Side-chain changes in a minibinder against a YdhG-like protein

The target was a bacterial YdhG-like domain-containing protein.

Target sequence: MTAKRAPNSATASKNITKRIQELGDWRGETLAWVRQVIHDADPEIQEEWKWMGTPVWSHDGGVCTGESYKQVVKLTFFRGASLQDPRKLFNSSLEGNTRRAIDIRAGEKLNEAAFKKLIRAAVAANSAATRASTSGGRSGRRSPT

Starting binder sequence: QLAKKEAKAKALAKKVLAKRKKDGLAADPNEDGDTYADKLWKYLVKNGDDIDEFLSYQGDWVQ

Computed backbone of the complex, before any changes:
């Protein structure tokens, strides 16, 4: 599978598992938990391994990344600026035009239910954009000048 | 246009590799930045739709 087909989730999943194992500390535990909760929120979620090293979760487009840094696990939501976030899970990249992020530090826990709602909202936003793009894509190319 | 994107992508790739090495995530901790940048550019060209996404995403975080 390539860019025009469904992502090759099996290879990406192996890479994510390896990253979790190689981290071997609270970041690996956090990333494993995040991965499980994302899957629980959306059993159809696809895993990608982008840019030779970035875990990405996608459904009708990118939902979020899962980067591991020395002091944080950072989840960047590609459409974060357009999502309702009543529990204020987004705590980083708050000035971004489209993206928002959740920085998770050692010992911190996300509200699981709120996180699932964010995942589902991001998927819904992707699906809405895909429907608009499918209709507008043909119309966009064929719109009256 | 593509040459400009190549230069930006390779510069960002070197910063990404440096960041991953600092955070203990590089697959090969001794990998040369220029070699990595070339591999990443080949990856981006092969997966064409990723070029602009990479530049936007990585430019925001690694800059």
């Amino acid at each position: 599978m390539t860019a025009k087909r469904a992502p090759n989730s099996a290879t990406a999943s192996k890479n994510i598992t390896k990253r979790i194992q190689e981290l071997g500390d609270w970041r690996g535990e956090t990333l494993a938990w995040v991965r499980q909760v994302i899957h629980d929120a959306d059993p159809e979620i696809q895993e990608e391994w982008k840019w030779m090293g970035t875990p990405v979760w996608s459904h009708d487009g990118g939902v979020c990344t899962g980067e591991s840094y020395k002091q944080v696990v950072k989840l960047t939501f590609f459409r974060g600026a357009s999502l309702q976030d009543p529990r204020k899970l987004f705590n980083s990249s708050l000035e971004g035009n489209t993206r928002r992020a959740i920085d998770i530090r050692a010992g911190e826990k996300l509200n699981e239910a709120a996180f699932k709602k964010l995942i589902r909202a991001a998927v819904a936003a992707n699906s809405a954009a895909t429907r608009a793009s499918t209709s507008g894509g043909r119309s966009g190319r064929r719109s009256p000048t | 246009q593509l040459a400009k994107k190549e230069a930006k992508a390779k510069a960002l790739a070197k910063k990404v590799l440096a960041k991953r090495k600092k955070d203990g995530l590089a697959a090969d901790p001794n990998e040369d930045g220029d070699t990595y940048a070339d591999k990443l550019w080949k990856y981006l060209v092969k997966n064409g739709d990723d070029i602009d996404e990479f530049l936007s995403y990585q430019g925001d975080w690694v800059q």

Every structure and binding outcome here was predicted by computer, and none came from an assay.

The first variant was p.Leu25Ser + p.Glu53Leu. The binder's loop residue Leu25 lay against target Arg19, Leu23 and Ser68, while Glu53 in helix 3 touched target Trp51 and formed a salt bridge with Lys50. The pair left predicted binding about the same, so the starting design remained the running best. Ser25 hydrogen-bonded through its backbone to target Arg19, and Leu53 met target Trp51 and Phe78, perhaps offsetting the lost contacts.

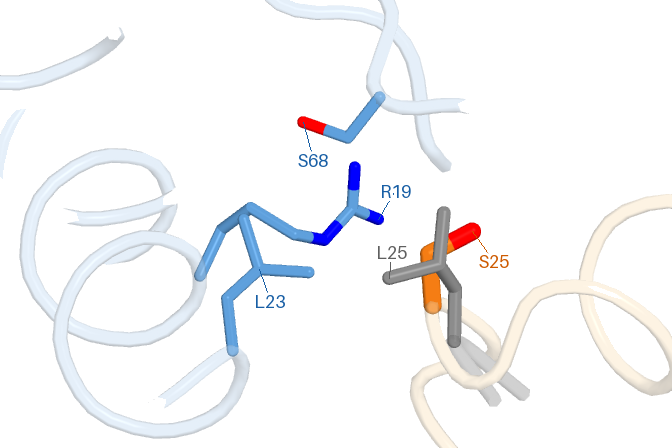
Close-up of p.Leu25Ser, with the old side chain gray, the new one orange, and target Arg19, Leu23 and Ser68 blue. In every panel, a dashed line is a polar contact in that particular model; the text goes by what most predictions agree on, which may be fewer bonds.

In p.Lys19Tyr + p.Phe54Tyr, binder Lys19 in helix 1 had touched target Tyr69, and Phe54 in helix 3 had touched target Trp51. Predicted affinity seemed level with the running best. Tyr19 found no lasting partner, but Tyr54 kept an aromatic ring against target Trp51, and binder Arg20 gained a possibly compensating salt bridge to target Glu67.

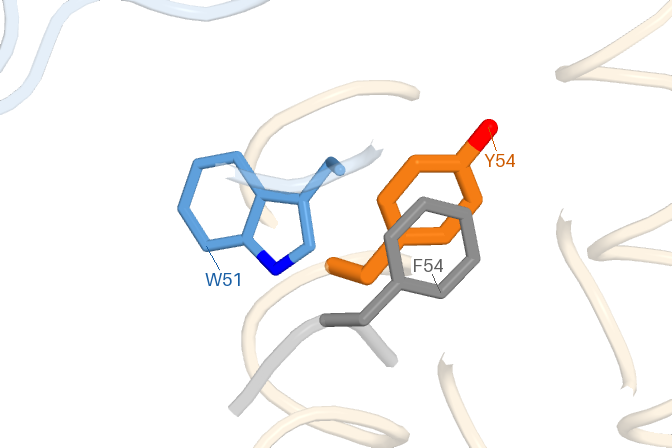
The p.Phe54Tyr change beside target Trp51.

Next came p.Lys39Asp + p.Tyr57Met. Binder Lys39 in helix 2 rested on target Met52. Binder Tyr57 in helix 3 contacted target Trp51, Thr65 and Thr76, and hydrogen-bonded to Thr65 and Glu67. The computed binding call was essentially unchanged. Asp39 still touched target Met52, while Met57 reached target Trp51, Thr76, Phe78 and Arg99, suggesting that hydrophobic packing could stand in for the hydrogen bonds.

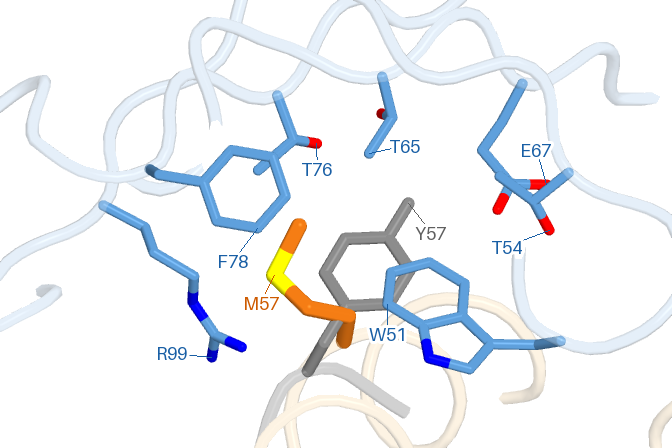
The p.Tyr57Met change among target Trp51, Thr65, Glu67, Thr76, Phe78 and Arg99.

With p.Asp23Tyr + p.Phe54Val, the binder gave up its ring beside target Trp51 and a helix 1 aspartate that touched target Tyr69 and Lys70, hydrogen-bonding to the latter's backbone. When evaluated, the pair greatly hurt predicted binding. No reliable bound arrangement emerged, and either the missing hydrogen bond or valine's smaller surface could have contributed.

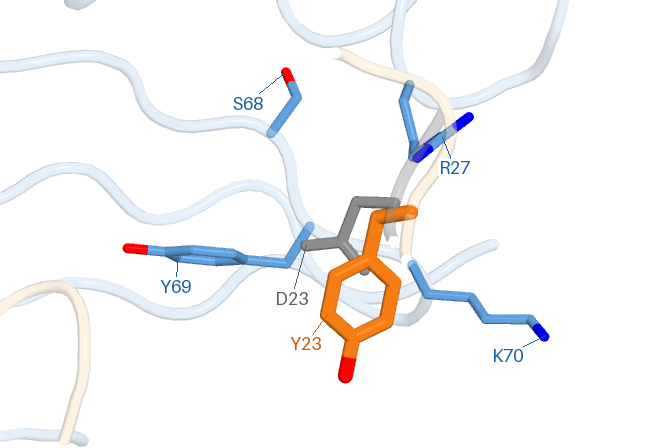
The p.Asp23Tyr change overlaid on the earlier pose, near target Tyr69 and Lys70.

The variant p.Asp50Glu + p.Tyr57Glu altered binder Tyr57 and the loop aspartate that formed a salt bridge with target Lys50. In the model, it appeared far worse at binding, and its placement was uncertain. A carboxylate at position 57 was plausibly a poor match for a partly hydrophobic patch beside the target's negatively charged Glu67.

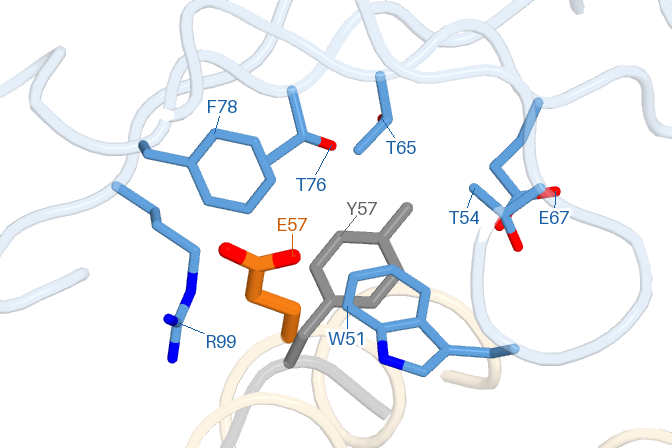
The p.Tyr57Glu change overlaid on the earlier pose, near target Trp51, Glu67 and Phe78.

The pair p.Lys19Val + p.Asp50Gln replaced binder residues that met target Tyr69 and Lys50, respectively. It hurt predicted binding. Neutral glutamine cannot form a salt bridge, but without a dependable model of the complex, the cause stayed open.

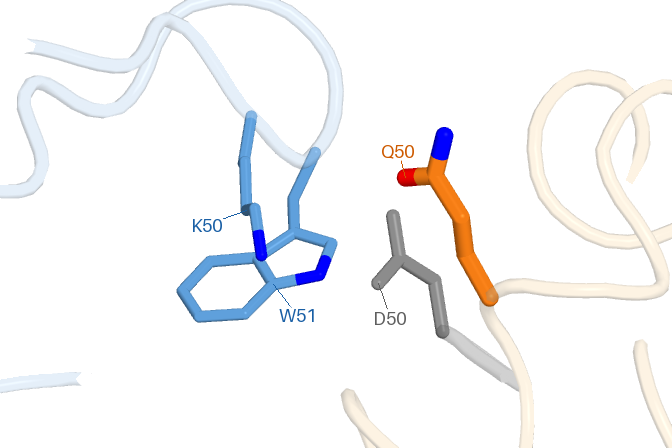
The p.Asp50Gln change beside target Lys50 and Trp51.

In p.Asp50Val + p.Gln58Thr, the same salt-bridging aspartate changed along with binder Gln58 in helix 3, which only grazed target Trp51, Thr54 and Glu67. Modelled affinity seemed lower than that of the running best. The binder could not be placed with confidence, so neither change could be singled out.

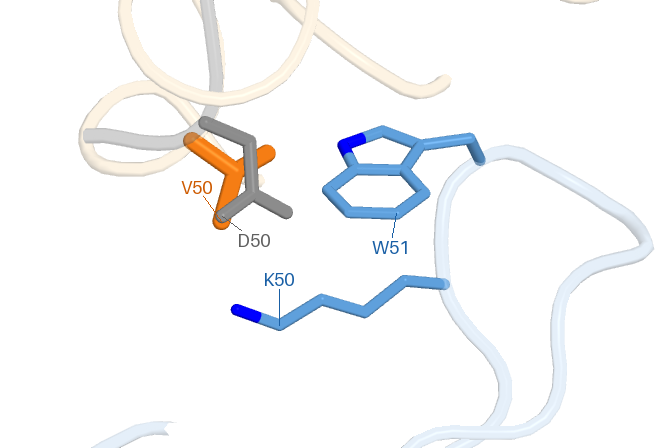
The p.Asp50Val change beside target Lys50 and Trp51.

Neighboring binder loop residues changed in p.Asp49Ala + p.Asp50Gly, of which only Asp50 had a steady partner, target Lys50. The predicted binding call was about unchanged. Neither new residue held a target contact, so the salt bridge looked dispensable, and its loss alone was unlikely to explain the earlier setbacks.

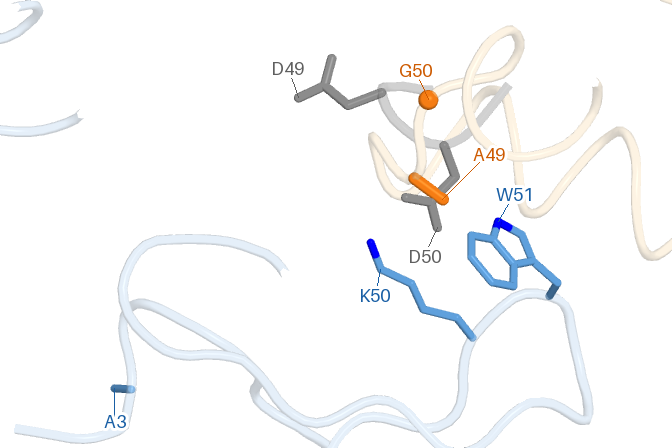
The p.Asp49Ala + p.Asp50Gly changes near target Ala3, Lys50 and Trp51.

The variant p.Leu25Glu + p.Phe54Met replaced the leucine lying on target Arg19, Leu23 and Ser68 and the phenylalanine on target Trp51. On evaluation, it neither clearly helped nor hurt predicted binding. Glu25 retained only target Ser68, while Met54 stayed on target Trp51. A new backbone hydrogen bond between binder Asp23 and target Lys70 may have helped balance the losses.

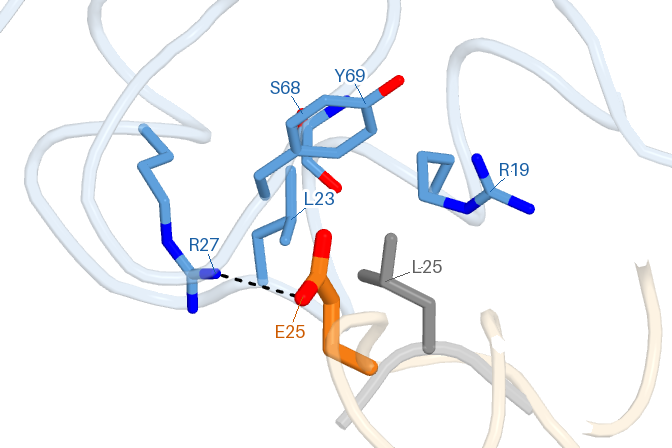
The p.Leu25Glu change near target Arg19, Leu23 and Ser68.

In p.Arg20Gln + p.Gln58Glu, the lightly engaged Gln58 changed with binder Arg20 in helix 1. That arginine hydrogen-bonded to target Thr54 and the backbone of Met52 and Gly53, though it sat near the target's like-charged Arg19. The model suggested worse binding and gave no trustworthy placement. Lost hydrogen bonds, or a new negative charge near target Glu67, might have outweighed any relief from repulsion.

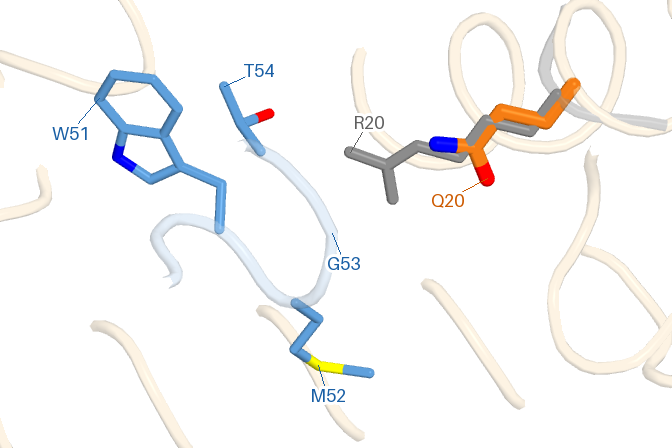
The p.Arg20Gln change overlaid on the earlier pose, near target Met52, Gly53 and Thr54.

Next was p.Leu25Tyr + p.Asp49Glu, in the binder's loops. Leu25 touched target Arg19, Leu23 and Ser68, whereas binder Asp49 had no steady partner. The pair greatly helped predicted binding and became the running best, carrying both changes forward. The binder shifted, with Tyr25 lying against target Glu67 and Tyr69 and hydrogen-bonding to target Arg19 and the Gly53 backbone. Binder Glu49 contacted target Lys50 and Trp51, hydrogen-bonding to the tryptophan's backbone and side chain. Binder Asp23 and Gly24 also gained backbone hydrogen bonds with target Lys70. Tyrosine's polar-tipped ring and glutamate's extra reach probably improved the fit, although their contributions could not be separated.

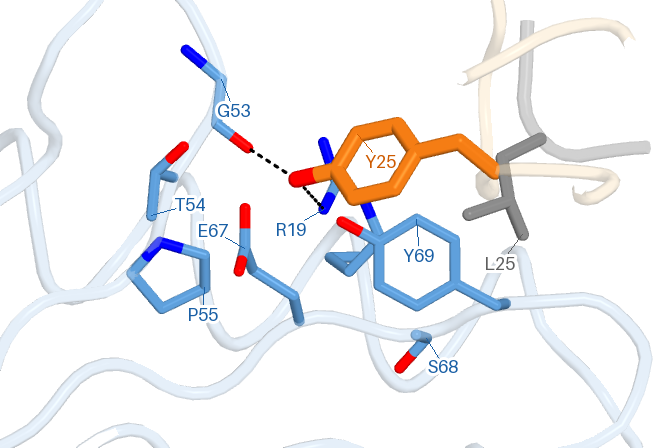
The p.Leu25Tyr change near target Arg19, Gly53, Glu67 and Tyr69, with the old binder overlaid on the new pose.

On that background came p.Ala26Val + p.Tyr43Trp. Binder loop residue Ala26 touched target Arg19 and Leu23 and shared a backbone hydrogen bond with Ser68. Binder Tyr43 in helix 2 lay on target Trp51 and Met52 and hydrogen-bonded to the Trp49 backbone. Predicted affinity seemed far lower. Val26 lost steady contact, while Trp43 touched target Lys50, Trp51 and Met52 without the hydrogen bond. The extra bulk may have fitted poorly at either site.

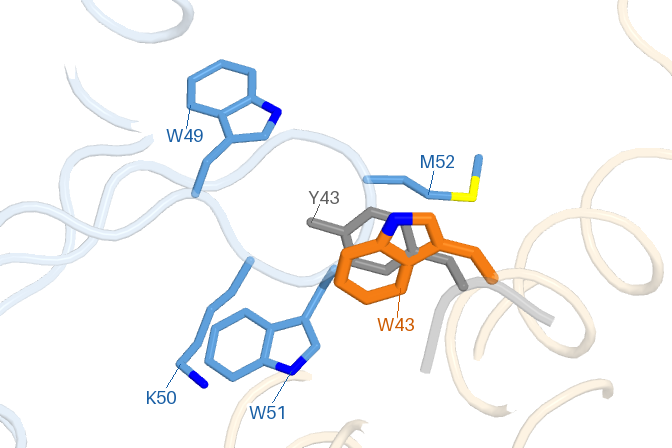
The p.Tyr43Trp change beside target Trp49, Lys50, Trp51 and Met52.

The variant p.Ala26Ser + p.Tyr36Leu altered the same alanine and binder Tyr36, which rested on target Met52 from helix 2. The computed binding call was greatly weakened, with no convincing bound structure. A polar hydroxyl near target Leu23, or the loss of a ring against methionine, could have been responsible.

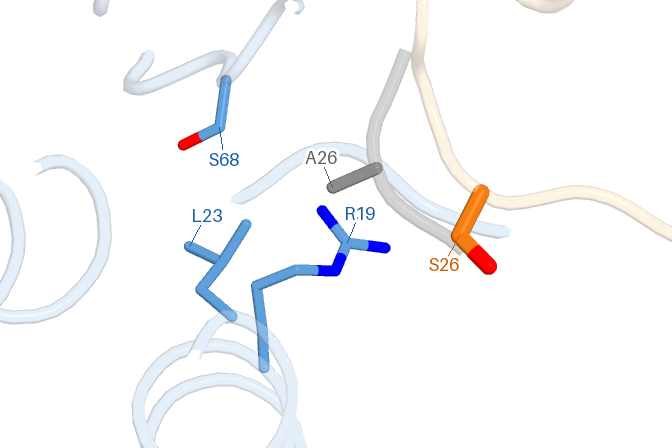
The p.Ala26Ser change overlaid on the earlier pose, near target Arg19, Leu23 and Ser68.

In p.Tyr36Glu + p.Asn47Ser, both in binder helix 2, the tyrosine on target Met52 changed with an asparagine that only brushed target Asn8. When evaluated, the pair badly hurt predicted binding. The contacts were unresolved, but a charged glutamate was probably a poor partner for hydrophobic methionine at this spot.

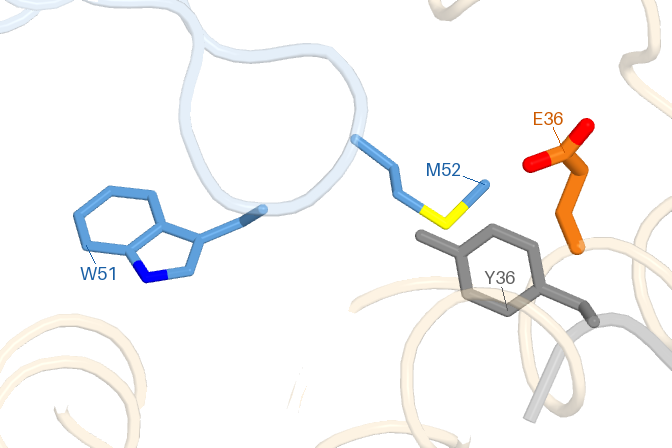
The p.Tyr36Glu change beside target Trp51 and Met52.

The pair p.Asn47Pro + p.Glu49Met replaced that asparagine and the glutamate hydrogen-bonded to target Trp51. In the model, it appeared to leave binding far worse, with no settled placement. Proline can disrupt a helix and methionine cannot reproduce a carboxylate's hydrogen bonds, so either might have mattered.

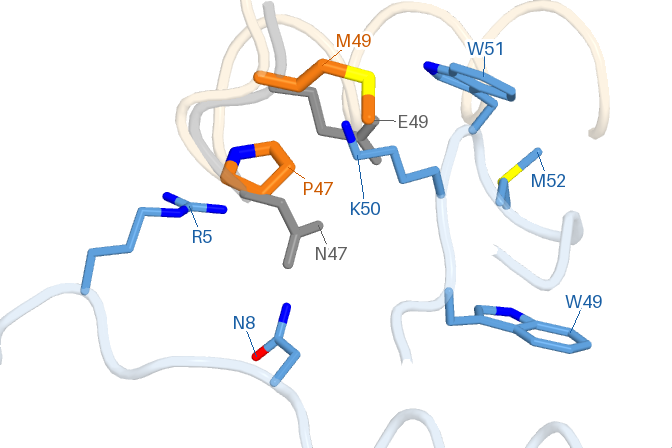
The p.Asn47Pro + p.Glu49Met changes overlaid on the earlier pose, near target Asn8, Lys50 and Trp51.

Then p.Glu49Ala + p.Tyr57Glu removed the same glutamate and the tyrosine that now spanned target Trp51, Thr65, Glu67, Thr76, Phe78 and Arg99. It severely hurt predicted binding. No dependable complex emerged, echoing the earlier Glu57 variant, although neither variant tested that change alone.

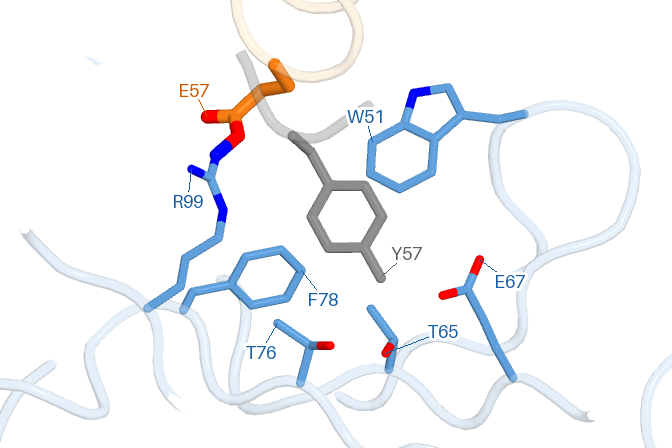
The p.Tyr57Glu change among target Trp51, Thr65, Glu67, Thr76, Phe78 and Arg99.

In p.Asp28Asn + p.Asp60Glu, binder loop residue Asp28 had no steady target contact, while Asp60 in helix 3 formed a salt bridge with target Arg99. Predicted affinity seemed higher, and both changes joined the running best. Asn28 remained unengaged and Glu60 kept the bridge, while some contacts disappeared, including the hydrogen bond from binder Tyr25 to target Arg19. The longer acid may have reached its partner more comfortably, but the contacts did not explain the gain.

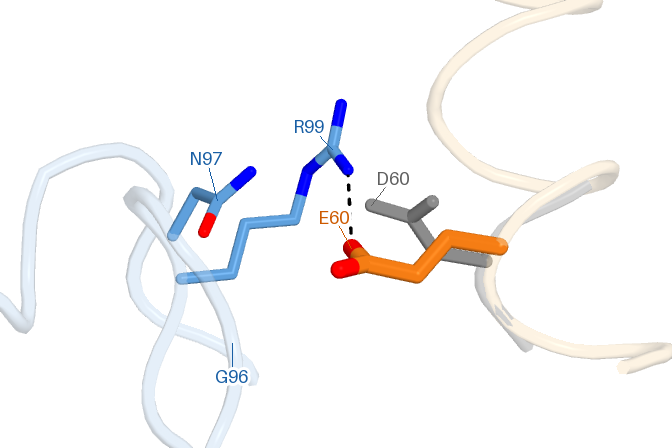
The p.Asp60Glu change near target Gly96, Asn97 and Arg99.

The variant p.Phe54Met + p.Trp61Tyr altered binder helix 3, where Phe54 touched target Trp51 and Trp61 touched target Tyr69. The predicted binding call was improved, making this the running best. Both new residues kept the same partners, leaving the reason unclear. Met54 had earlier appeared in a neutral pair, so it could not be credited alone.

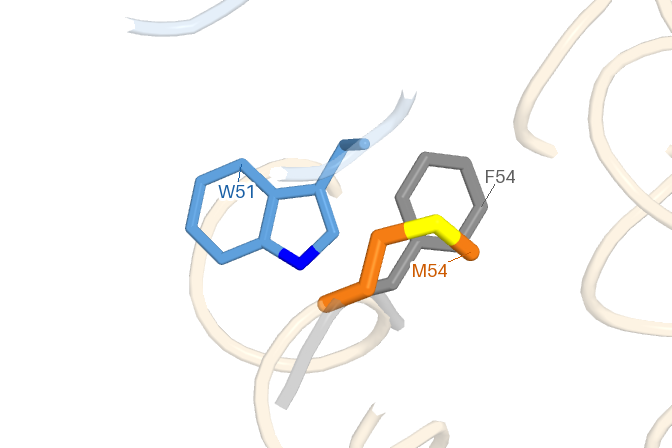
The p.Phe54Met change beside target Trp51.

The best design overall carried p.Leu25Tyr + p.Asp28Asn + p.Asp49Glu + p.Phe54Met + p.Asp60Glu + p.Trp61Tyr. It had a confidently modelled interface and was predicted to bind far better than the start.

Final binder sequence: QLAKKEAKAKALAKKVLAKRKKDGYAANPNEDGDTYADKLWKYLVKNGEDIDEMLSYQGEYVQ

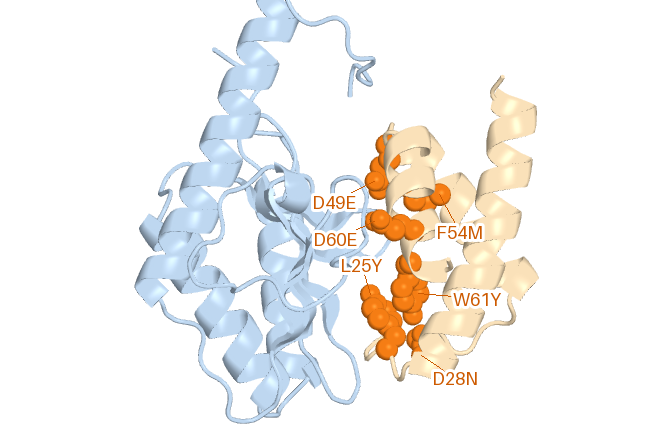
The whole final complex, with the target pale blue, the binder pale orange and side chains that differ from the start as orange spheres.

The predictions favored a binder that surrounded target Trp51 and Met52 with aromatic and hydrophobic side chains, supplied by Tyr36, Leu40, Tyr43, Leu44 and Met54, with Glu49 hydrogen-bonding to the tryptophan. Binder Tyr57 combined broad packing with hydrogen bonds to target Thr65 and Glu67. Binder tyrosines at 25 and 61 rested on target Tyr69, while the binder's small Gly24 and Ala26 paired their backbones with target Lys70 and Ser68. Opposite charges completed the interface, matching binder Arg20, Glu53 and Glu60 with target Glu67, Lys50 and Arg99, respectively.

The predictions disfavored variants that put glutamate at binder position 57, enlarged Ala26 or Tyr43, removed the ring at 36, made Glu49 nonpolar, replaced Arg20, or combined a bulky residue at 23 with valine at 54. Because every variant paired two changes, these cautions applied most firmly to the combinations tested.